Mutating a minibinder against a bacterial 3-keto-disaccharide hydrolase domain

The starting design was a helical minibinder of 63 residues, set against a bacterial 3-keto-disaccharide hydrolase domain-containing protein at a site made mostly of loops. All structures and binding outcomes here came from computed models of the pair, not from measurements.

Target sequence: MRRIIIYVTAVLLSCSIGHAQERELFNGKNLDGWYIFLKERGKNNDPKRVFTVVDGMLKISGEEWGCLTSNESFSDYKLVLEFKWGGTNHPPRHKSARDCGLLVHSQGEDGAFGKTWMYSIEANIIEGGMGDFIVVGDKTDKFQITARIAPEKCKGCGVWDPKGKPCTINAGRINWSGRDPDWSDTLNFRGKNDLDKPVGEWNRMEVTAKGDKLDVVFNGVLVNQAYNVKPSSGKIQIQSEAAEIYFRKIVLASLK

Starting binder: ISFMEEVLKHGDKEEAKEEFLKLLKKIVKQSKTPEELLEDIEDNKEYIKQFIEKLEKFEKEEQ

In silico complex, binder last:
Amino acid sequence: MRRIIIYVTAVLLSCSIGHAQERELFNGKNLDGWYIFLKERGKNNDPKRVFTVVDGMLKISGEEWGCLTSNESFSDYKLVLEFKWGGTNHPPRHKSARDCGLLVHSQGEDGAFGKTWMYSIEANIIEGGMGDFIVVGDKTDKFQITARIAPEKCKGCGVWDPKGKPCTINAGRINWSGRDPDWSDTLNFRGKNDLDKPVGEWNRMEVTAKGDKLDVVFNGVLVNQAYNVKPSSGKIQIQSEAAEIYFRKIVLASLK
Amino acid sequence: ISFMEEVLKHGDKEEAKEEFLKLLKKIVKQSKTPEELLEDIEDNKEYIKQFIEKLEKFEKEEQ
Repeated sequence: MRRIIIYVTAVLLSCSIGHAQERELFNGKNLDGWYIFLKERGKNNDPKRVFTVVDGMLKISGEEWGCLTSNESFSDYKLVLEFKWGGTNHPPRHKSARDCGLLVHSQGEDGAFGKTWMYSIEANIIEGGMGDFIVVGDKTDKFQITARIAPEKCKGCGVWDPKGKPCTINAGRINWSGRDPDWSDTLNFRGKNDLDKPVGEWNRMEVTAKGDKLDVVFNGVLVNQAYNVKPSSGKIQIQSEAAEIYFRKIVLASLK
Repeated sequence: ISFMEEVLKHGDKEEAKEEFLKLLKKIVKQSKTPEELLEDIEDNKEYIKQFIEKLEKFEKEEQ
């Protein structure tokens, strides 16, 4: 009896702790807790329903540039996304890689970057570049990351390598560890190390933001890490960039 | 965010030239007919305009 009580208590405590820290930022029914910003229309002006809920999923049509932005700011969390590409990719990107993106630590004014995004740190959602870090900043140290990199022939900073040398950036990108060096911005590009599922199949991305660190796990693989991340808190944004994409899960677990 | 958009926002002259050339080469390579080429140019006209304006600013600053 004493050993059985201990096991039941341990199981119940584990379940309670897990559930008490976890939040569904997307509720499966509507966009409560979020607002829309479209590059050409401003805040909460979405007559084409670029952002909508269909069959319990967040649908992003991709037909206008913009983002879905959390009302709250967050720090010290694990964010889980489950998403799948749709079939449609709109001009001017209809022959380009399907592109979306997760912006974290978003701060300041809507549209500060390119009339579309808040200043932020991006974990990219793009064919061939799942988990690339991008500094969506003003070229100051307000938005900045450090990552260890291996030198590579590609645009921006190199490819993340935990055995590499420190590289600090306030603009540009740090590519994920399996980035194909021959990658081009071309629809359906599937590099030799690609982890992205076929169009219509579910992907999982896990972003851990703890203190000044960011980790990206994509489909079970640790693909990128940054440290000395600035800022370390802010809003969460999901981008619309021509590609149709569906999210069934946006869940935040506090690590506070 | 695409690398092209980052370069349009924060790229220097050499980065802008290189990225613009990549865009033009991509349009030519992926266009299989004259009609498709014209369509691809039209679809990318806002990017093309932005690169031209950015490079024109650099040329004026050098004078």

The binder's Ile1 rested against target Trp117, Glu122 and Val136, while its first helix ran past target Phe113, Gly172 and Arg173. Its second and third helices met the target loop from Pro91 to Ser96, where binder Glu36 and Asp40 formed salt bridges with target Lys95. Each mutant was compared with the reference, meaning the best design up to that point, initially the start.

1. F3Q and H10F replaced binder Phe3, which lay against target Lys155 and Arg173, and binder His10, which touched target Phe113, Asp138 and Lys139 and hydrogen-bonded to Gly137 and Lys139. Computed against the reference, the pair was about flat for binding and was not kept. Gln3 retained the Arg173 contact, and Phe10 stayed against Phe113 and Lys139 without the hydrogen bonds. Those bonds may have been dispensable, unless one mutation offset the other.

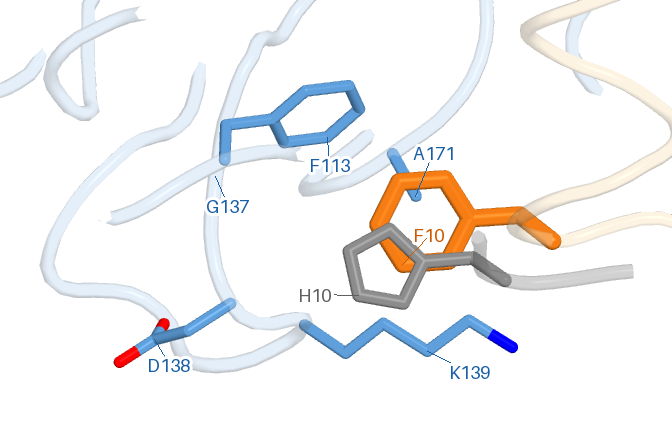
H10F is shown with the old side chain in gray, the new one in orange, and target Phe113, Gly137, Asp138 and Lys139 in blue. These views use one predicted model apiece and draw its polar contacts as dashes; the description keeps to bonds found in a majority of the models.

2. F3M and E6K changed binder Phe3 again, along with binder Glu6, which hydrogen-bonded to the backbone of target Gly172. Under these mutations, predicted affinity went down. The mutant could not be placed reliably, leaving no contacts to interpret. A lysine near target Arg173 might be repelled, but its effect could not be separated from the methionine's.

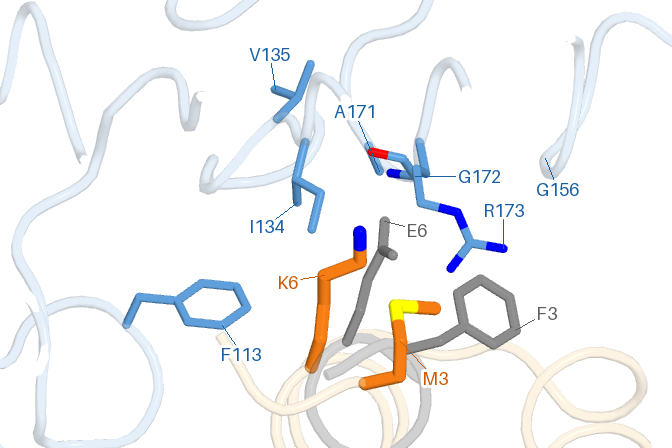
E6K and F3M are shown with target Phe113, Ile134, Gly172 and Arg173.

3. E6F, E36Y and D43P replaced three binder acids: Glu6 beside target Gly172, Glu36 paired with target Lys95, and Asp43 against target Pro91 and His94. Bearing these substitutions, the binder was predicted to bind far less strongly. Its position on the target was uncertain. Lost polar contacts could have contributed, as could proline, which lacks the backbone NH that a helix uses for hydrogen bonding.

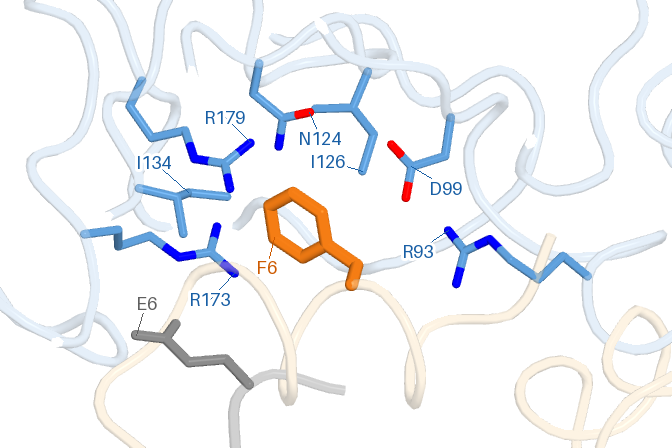
E6F is shown with the mutant laid onto the earlier design's pose, near target Ile134, Arg173 and Arg179.

4. S2W and D40E altered binder Ser2, whose backbone hydrogen-bonded to target Asp99, and binder Asp40, a salt-bridge partner of target Lys95. Grafting them onto the reference loosened its modelled grip. No dependable arrangement emerged. Tryptophan may have been too bulky for position 2, although the longer acid at 40 could also have mattered.

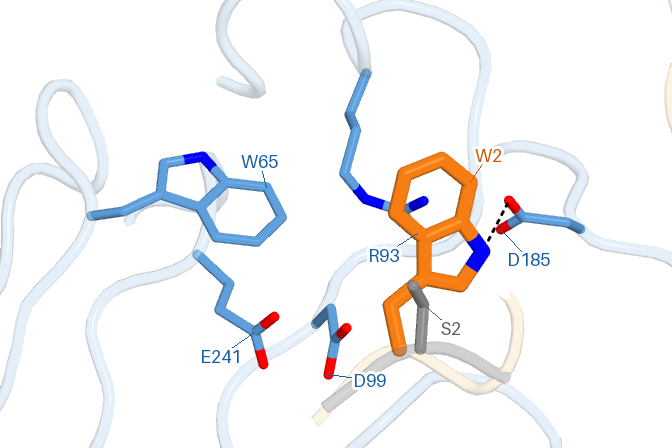
S2W is shown among target Trp65, Arg93, Asp99 and Glu241.

5. F3I alone exchanged the binder ring that lay against target Lys155 and Arg173 for a branched aliphatic side chain. When it was introduced, predicted binding improved, and this mutant became the reference. Ile3 touched Arg173, while binder Glu6 moved from target Gly172 to target Ile134. The smaller side chain perhaps let the first helix settle more comfortably.

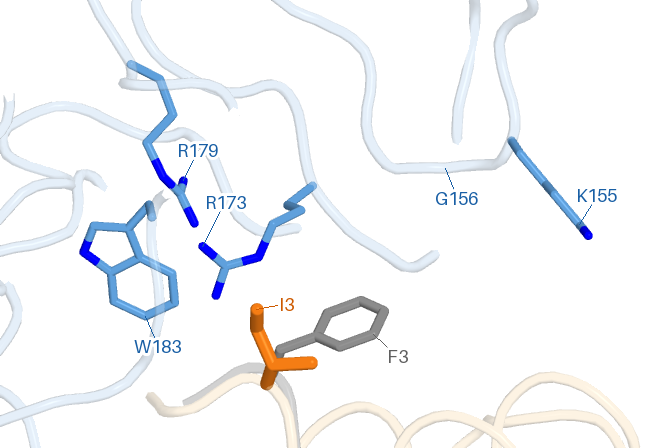
F3I is shown with target Lys155, Arg173, Arg179 and Trp183.

6. I1P and H10N replaced binder Ile1, whose backbone hydrogen-bonded to target Glu122, Asn124, Arg173, Gln239 and Glu241, and binder His10, beside target Phe113 and Lys139. With the binder carrying both, expected affinity held roughly steady, and the reference stayed. Pro1 kept only the Arg173 bond but nestled against target Phe113, Trp117, Ile134 and Val136. Asn10 preserved the bond to target Gly137. Nonpolar packing and new hydrogen bonds from binder Glu5 and Glu6 may have balanced the losses.

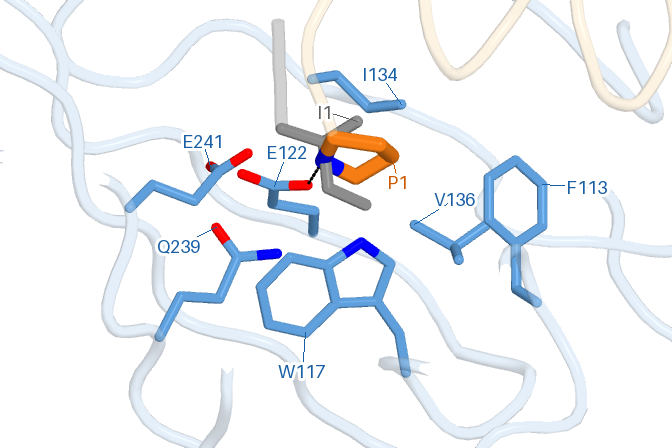
I1P is shown among target Phe113, Trp117, Glu122, Ile134 and Val136.

7. N44S and Y47F changed two binder residues near target Pro92, which Asn44 only grazed and Tyr47 leaned on. Computed against the reference, the result was positive for binding, and both were carried forward. Ser44 remained peripheral, whereas Phe47 reached target Trp65 as well as Pro92. That aromatic contact is a plausible reason, though neither mutation was tested alone.

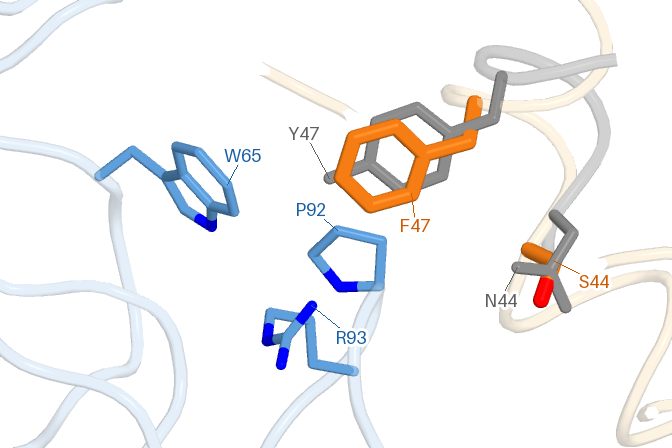
Y47F and N44S are shown with target Trp65, Pro92 and Arg93.

8. S2Y enlarged binder Ser2, then in light contact with target Arg93, Asp99, Arg173, Asp185 and Glu241. Under this single mutation, predicted affinity fell sharply. Tyr2 lay against target Trp65 and Arg93, but binder Glu6 lost target Ile134 and binder Asp43 lost target Pro91. Making room for the ring apparently disturbed two helices, so a new local contact may carry a cost elsewhere.

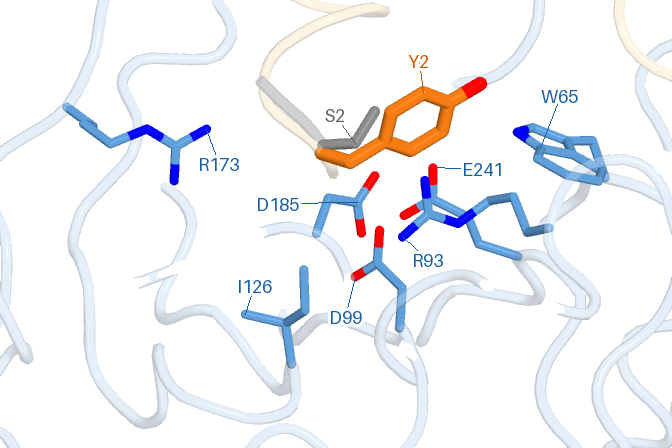
S2Y is shown among target Trp65, Arg93, Asp99 and Glu241.

9. I3M and E6D changed binder Ile3, which brushed target Arg173, Arg179 and Trp183, and binder Glu6, which touched target Ile134 and formed a salt bridge with Arg173. Bearing both, the binder was predicted to bind less strongly. Met3 rested on Arg173, but Asp6 made only glancing contacts. Aspartate is one methylene shorter than glutamate and probably could not reach the arginine, although methionine may have shared responsibility.

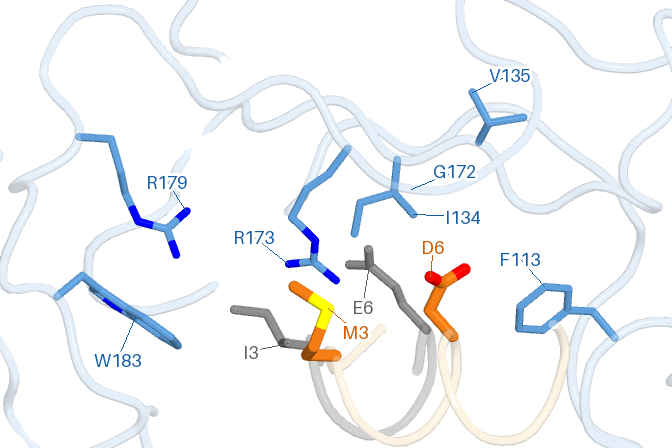
E6D and I3M are shown with target Ile134, Gly172, Arg173 and Trp183.

10. K9Y and D43L replaced binder Lys9, against target Phe113, and binder Asp43, against target Pro91, Pro92 and His94. Grafting them onto the reference improved its modelled grip, and both were kept. Tyr9 covered target Phe113 and Gly114 and hydrogen-bonded to target Lys39, while Leu43 sat on Pro91 and His94. Both patches present rings, which may suit uncharged partners, but either mutation could have supplied the gain.

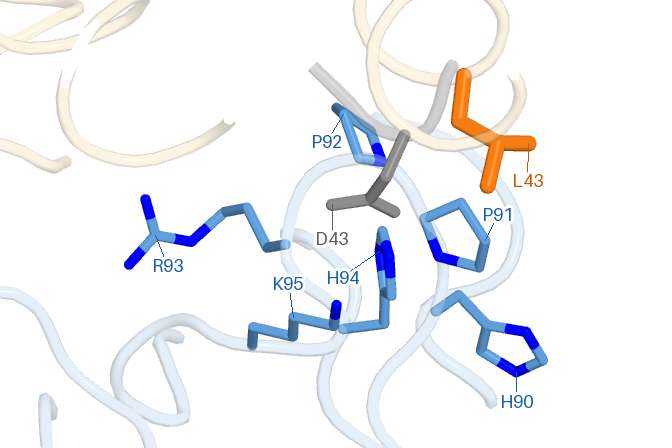
D43L is shown beside target Pro91, Pro92, His94 and Lys95.

11. E5R, H10M and E36Y altered binder Glu5, hydrogen-bonded to target Trp65 near target Asp99 and Glu241; binder His10, against target Phe113, Gly137 and Lys139; and binder Glu36, paired with target Lys95. When all three were introduced, predicted binding weakened greatly. No trustworthy placement was available to explain why. Arginine near two acids looks attractive, but its bulk or the loss of polar contacts may have outweighed any benefit.

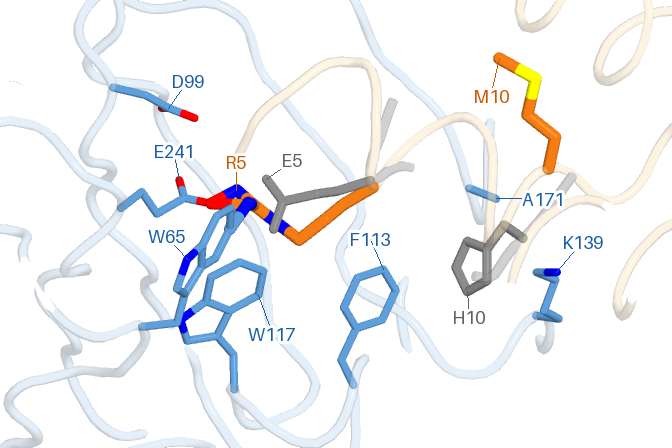
E5R and H10M are shown with target Trp65, Asp99, Phe113, Lys139 and Glu241.

12. S31H, L43K and Q50H changed binder Leu43, on target Pro91 and His94, and binder Ser31 and Gln50, which skimmed target Lys95 and Lys39 respectively. With the binder carrying these, expected affinity dropped steeply. Lys43 lost His94 and approached target Lys48, neither new histidine made firm contact, and binder Asp40 lost its salt bridge to Lys95. Charge repulsion at position 43 was a likely contributor.

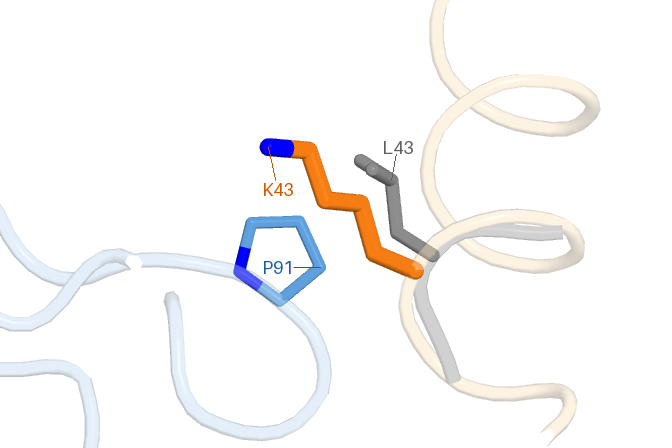
L43K is shown beside target Pro91, with the old binder laid onto the new pose.

13. I1Y, E5L and E6W replaced binder Ile1, against target Trp117 and Val136; binder Glu5, bonded to target Trp65; and binder Glu6, paired with target Arg173. Computed against the reference, the set was strongly negative for binding. Tyr1 packed extensively, Leu5 met target Trp65, Thr116 and Trp117, and Trp6 met target Phe113 and Lys139. However, the salt bridge vanished, binder Tyr9 left Phe113, and binder His10 lost its bond to target Gly137. The added bulk may have displaced more useful interactions.

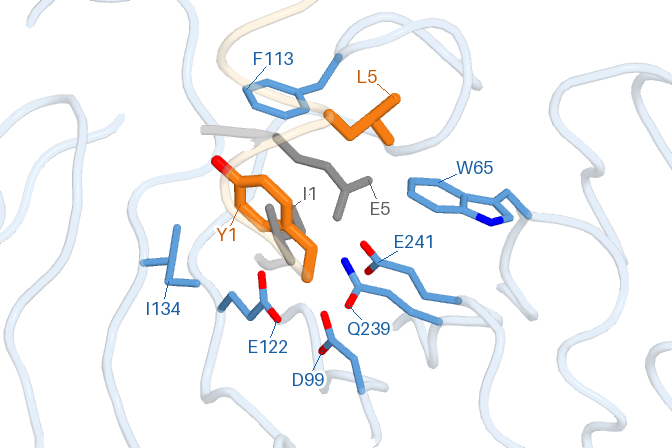
I1Y and E5L are shown with target Trp65, Phe113, Glu122 and Ile134.

14. M4I, Y9W and F47Y changed binder Met4, which had no consistent target contact; binder Tyr9, touching target Lys39, Phe113 and Gly114; and binder Phe47, on target Pro92. Under these mutations, predicted affinity went up, and all three were kept. Trp9 spanned target Phe113 to Lys115, the restored Tyr47 and binder Ser2 both hydrogen-bonded to target Arg93, and Ile4 just reached target Asp185. Broader packing and the bonds to Arg93 could each have helped.

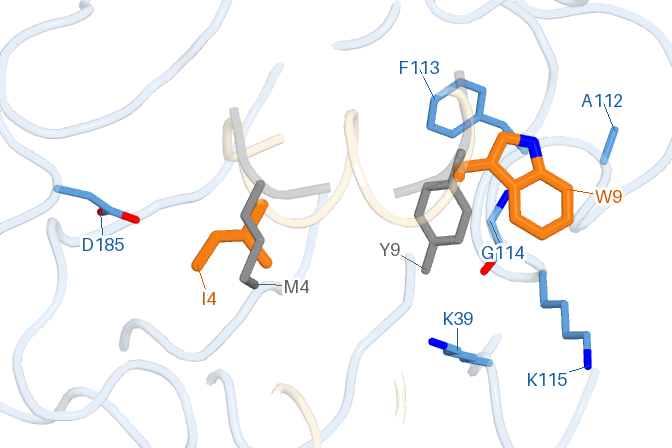
Y9W and M4I are shown with target Phe113, Gly114, Lys115 and Asp185.

15. S2D and Y47E put acids in place of binder Ser2 and Tyr47, both hydrogen-bonded to target Arg93. Bearing these substitutions, the binder was predicted to bind less strongly. Asp2 formed a salt bridge with Arg93 but sat close to target Asp99, while Glu47 retained only target Pro92. Repulsion between acids and the missing ring may have outweighed the new charge pair.

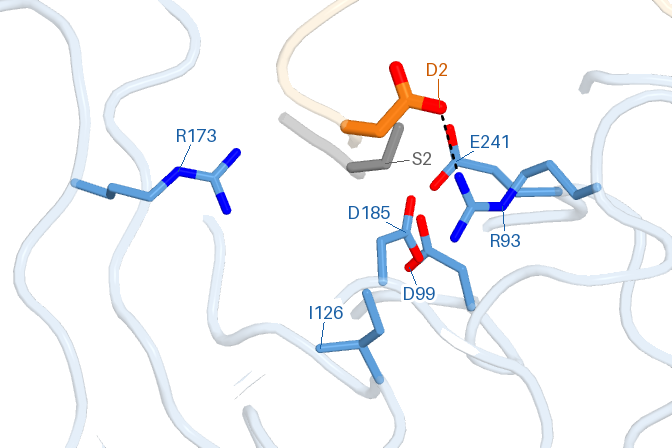
S2D is shown among target Arg93, Asp99, Asp185 and Glu241.

The best design overall was mutant 14, which differed from the start by F3I, M4I, K9W, D43L and N44S. It was predicted to bind far better than the start, and its interface was modelled with confidence.

Final binder: ISIIEEVLWHGDKEEAKEEFLKLLKKIVKQSKTPEELLEDIELSKEYIKQFIEKLEKFEKEEQ

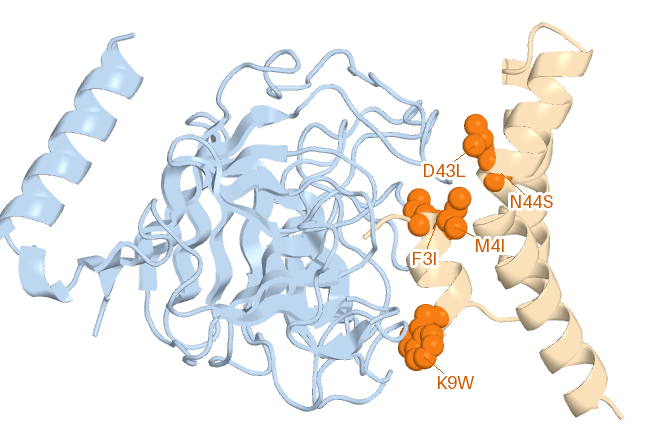
The whole final complex is shown with the target in pale blue, the binder in pale orange, and side chains that differ from the start as orange spheres.

At the binder's N-terminus, the predictions favor a compact nonpolar residue at position 1 against target Trp117 and Val136, a small serine at 2, and isoleucine over phenylalanine at 3. Only the preferences at 2 and 3 were tested by single mutations, so the others are more tentative. Along the first helix, they favor glutamate at 6 to reach target Arg173 and an aromatic residue at 9 over target Phe113 and Gly114, while position 10 appears more tolerant.

On the third helix, the predictions favor acids at 36 and 40 around target Lys95, leucine at 43 against target Pro91 and His94, and tyrosine or phenylalanine at 47 on target Pro92. They argue most clearly against a bulky ring at binder position 2. They also disfavor combinations that replace binder Glu5, Glu6 or Glu36, put proline or lysine at 43, or bring acids to 2 and 47.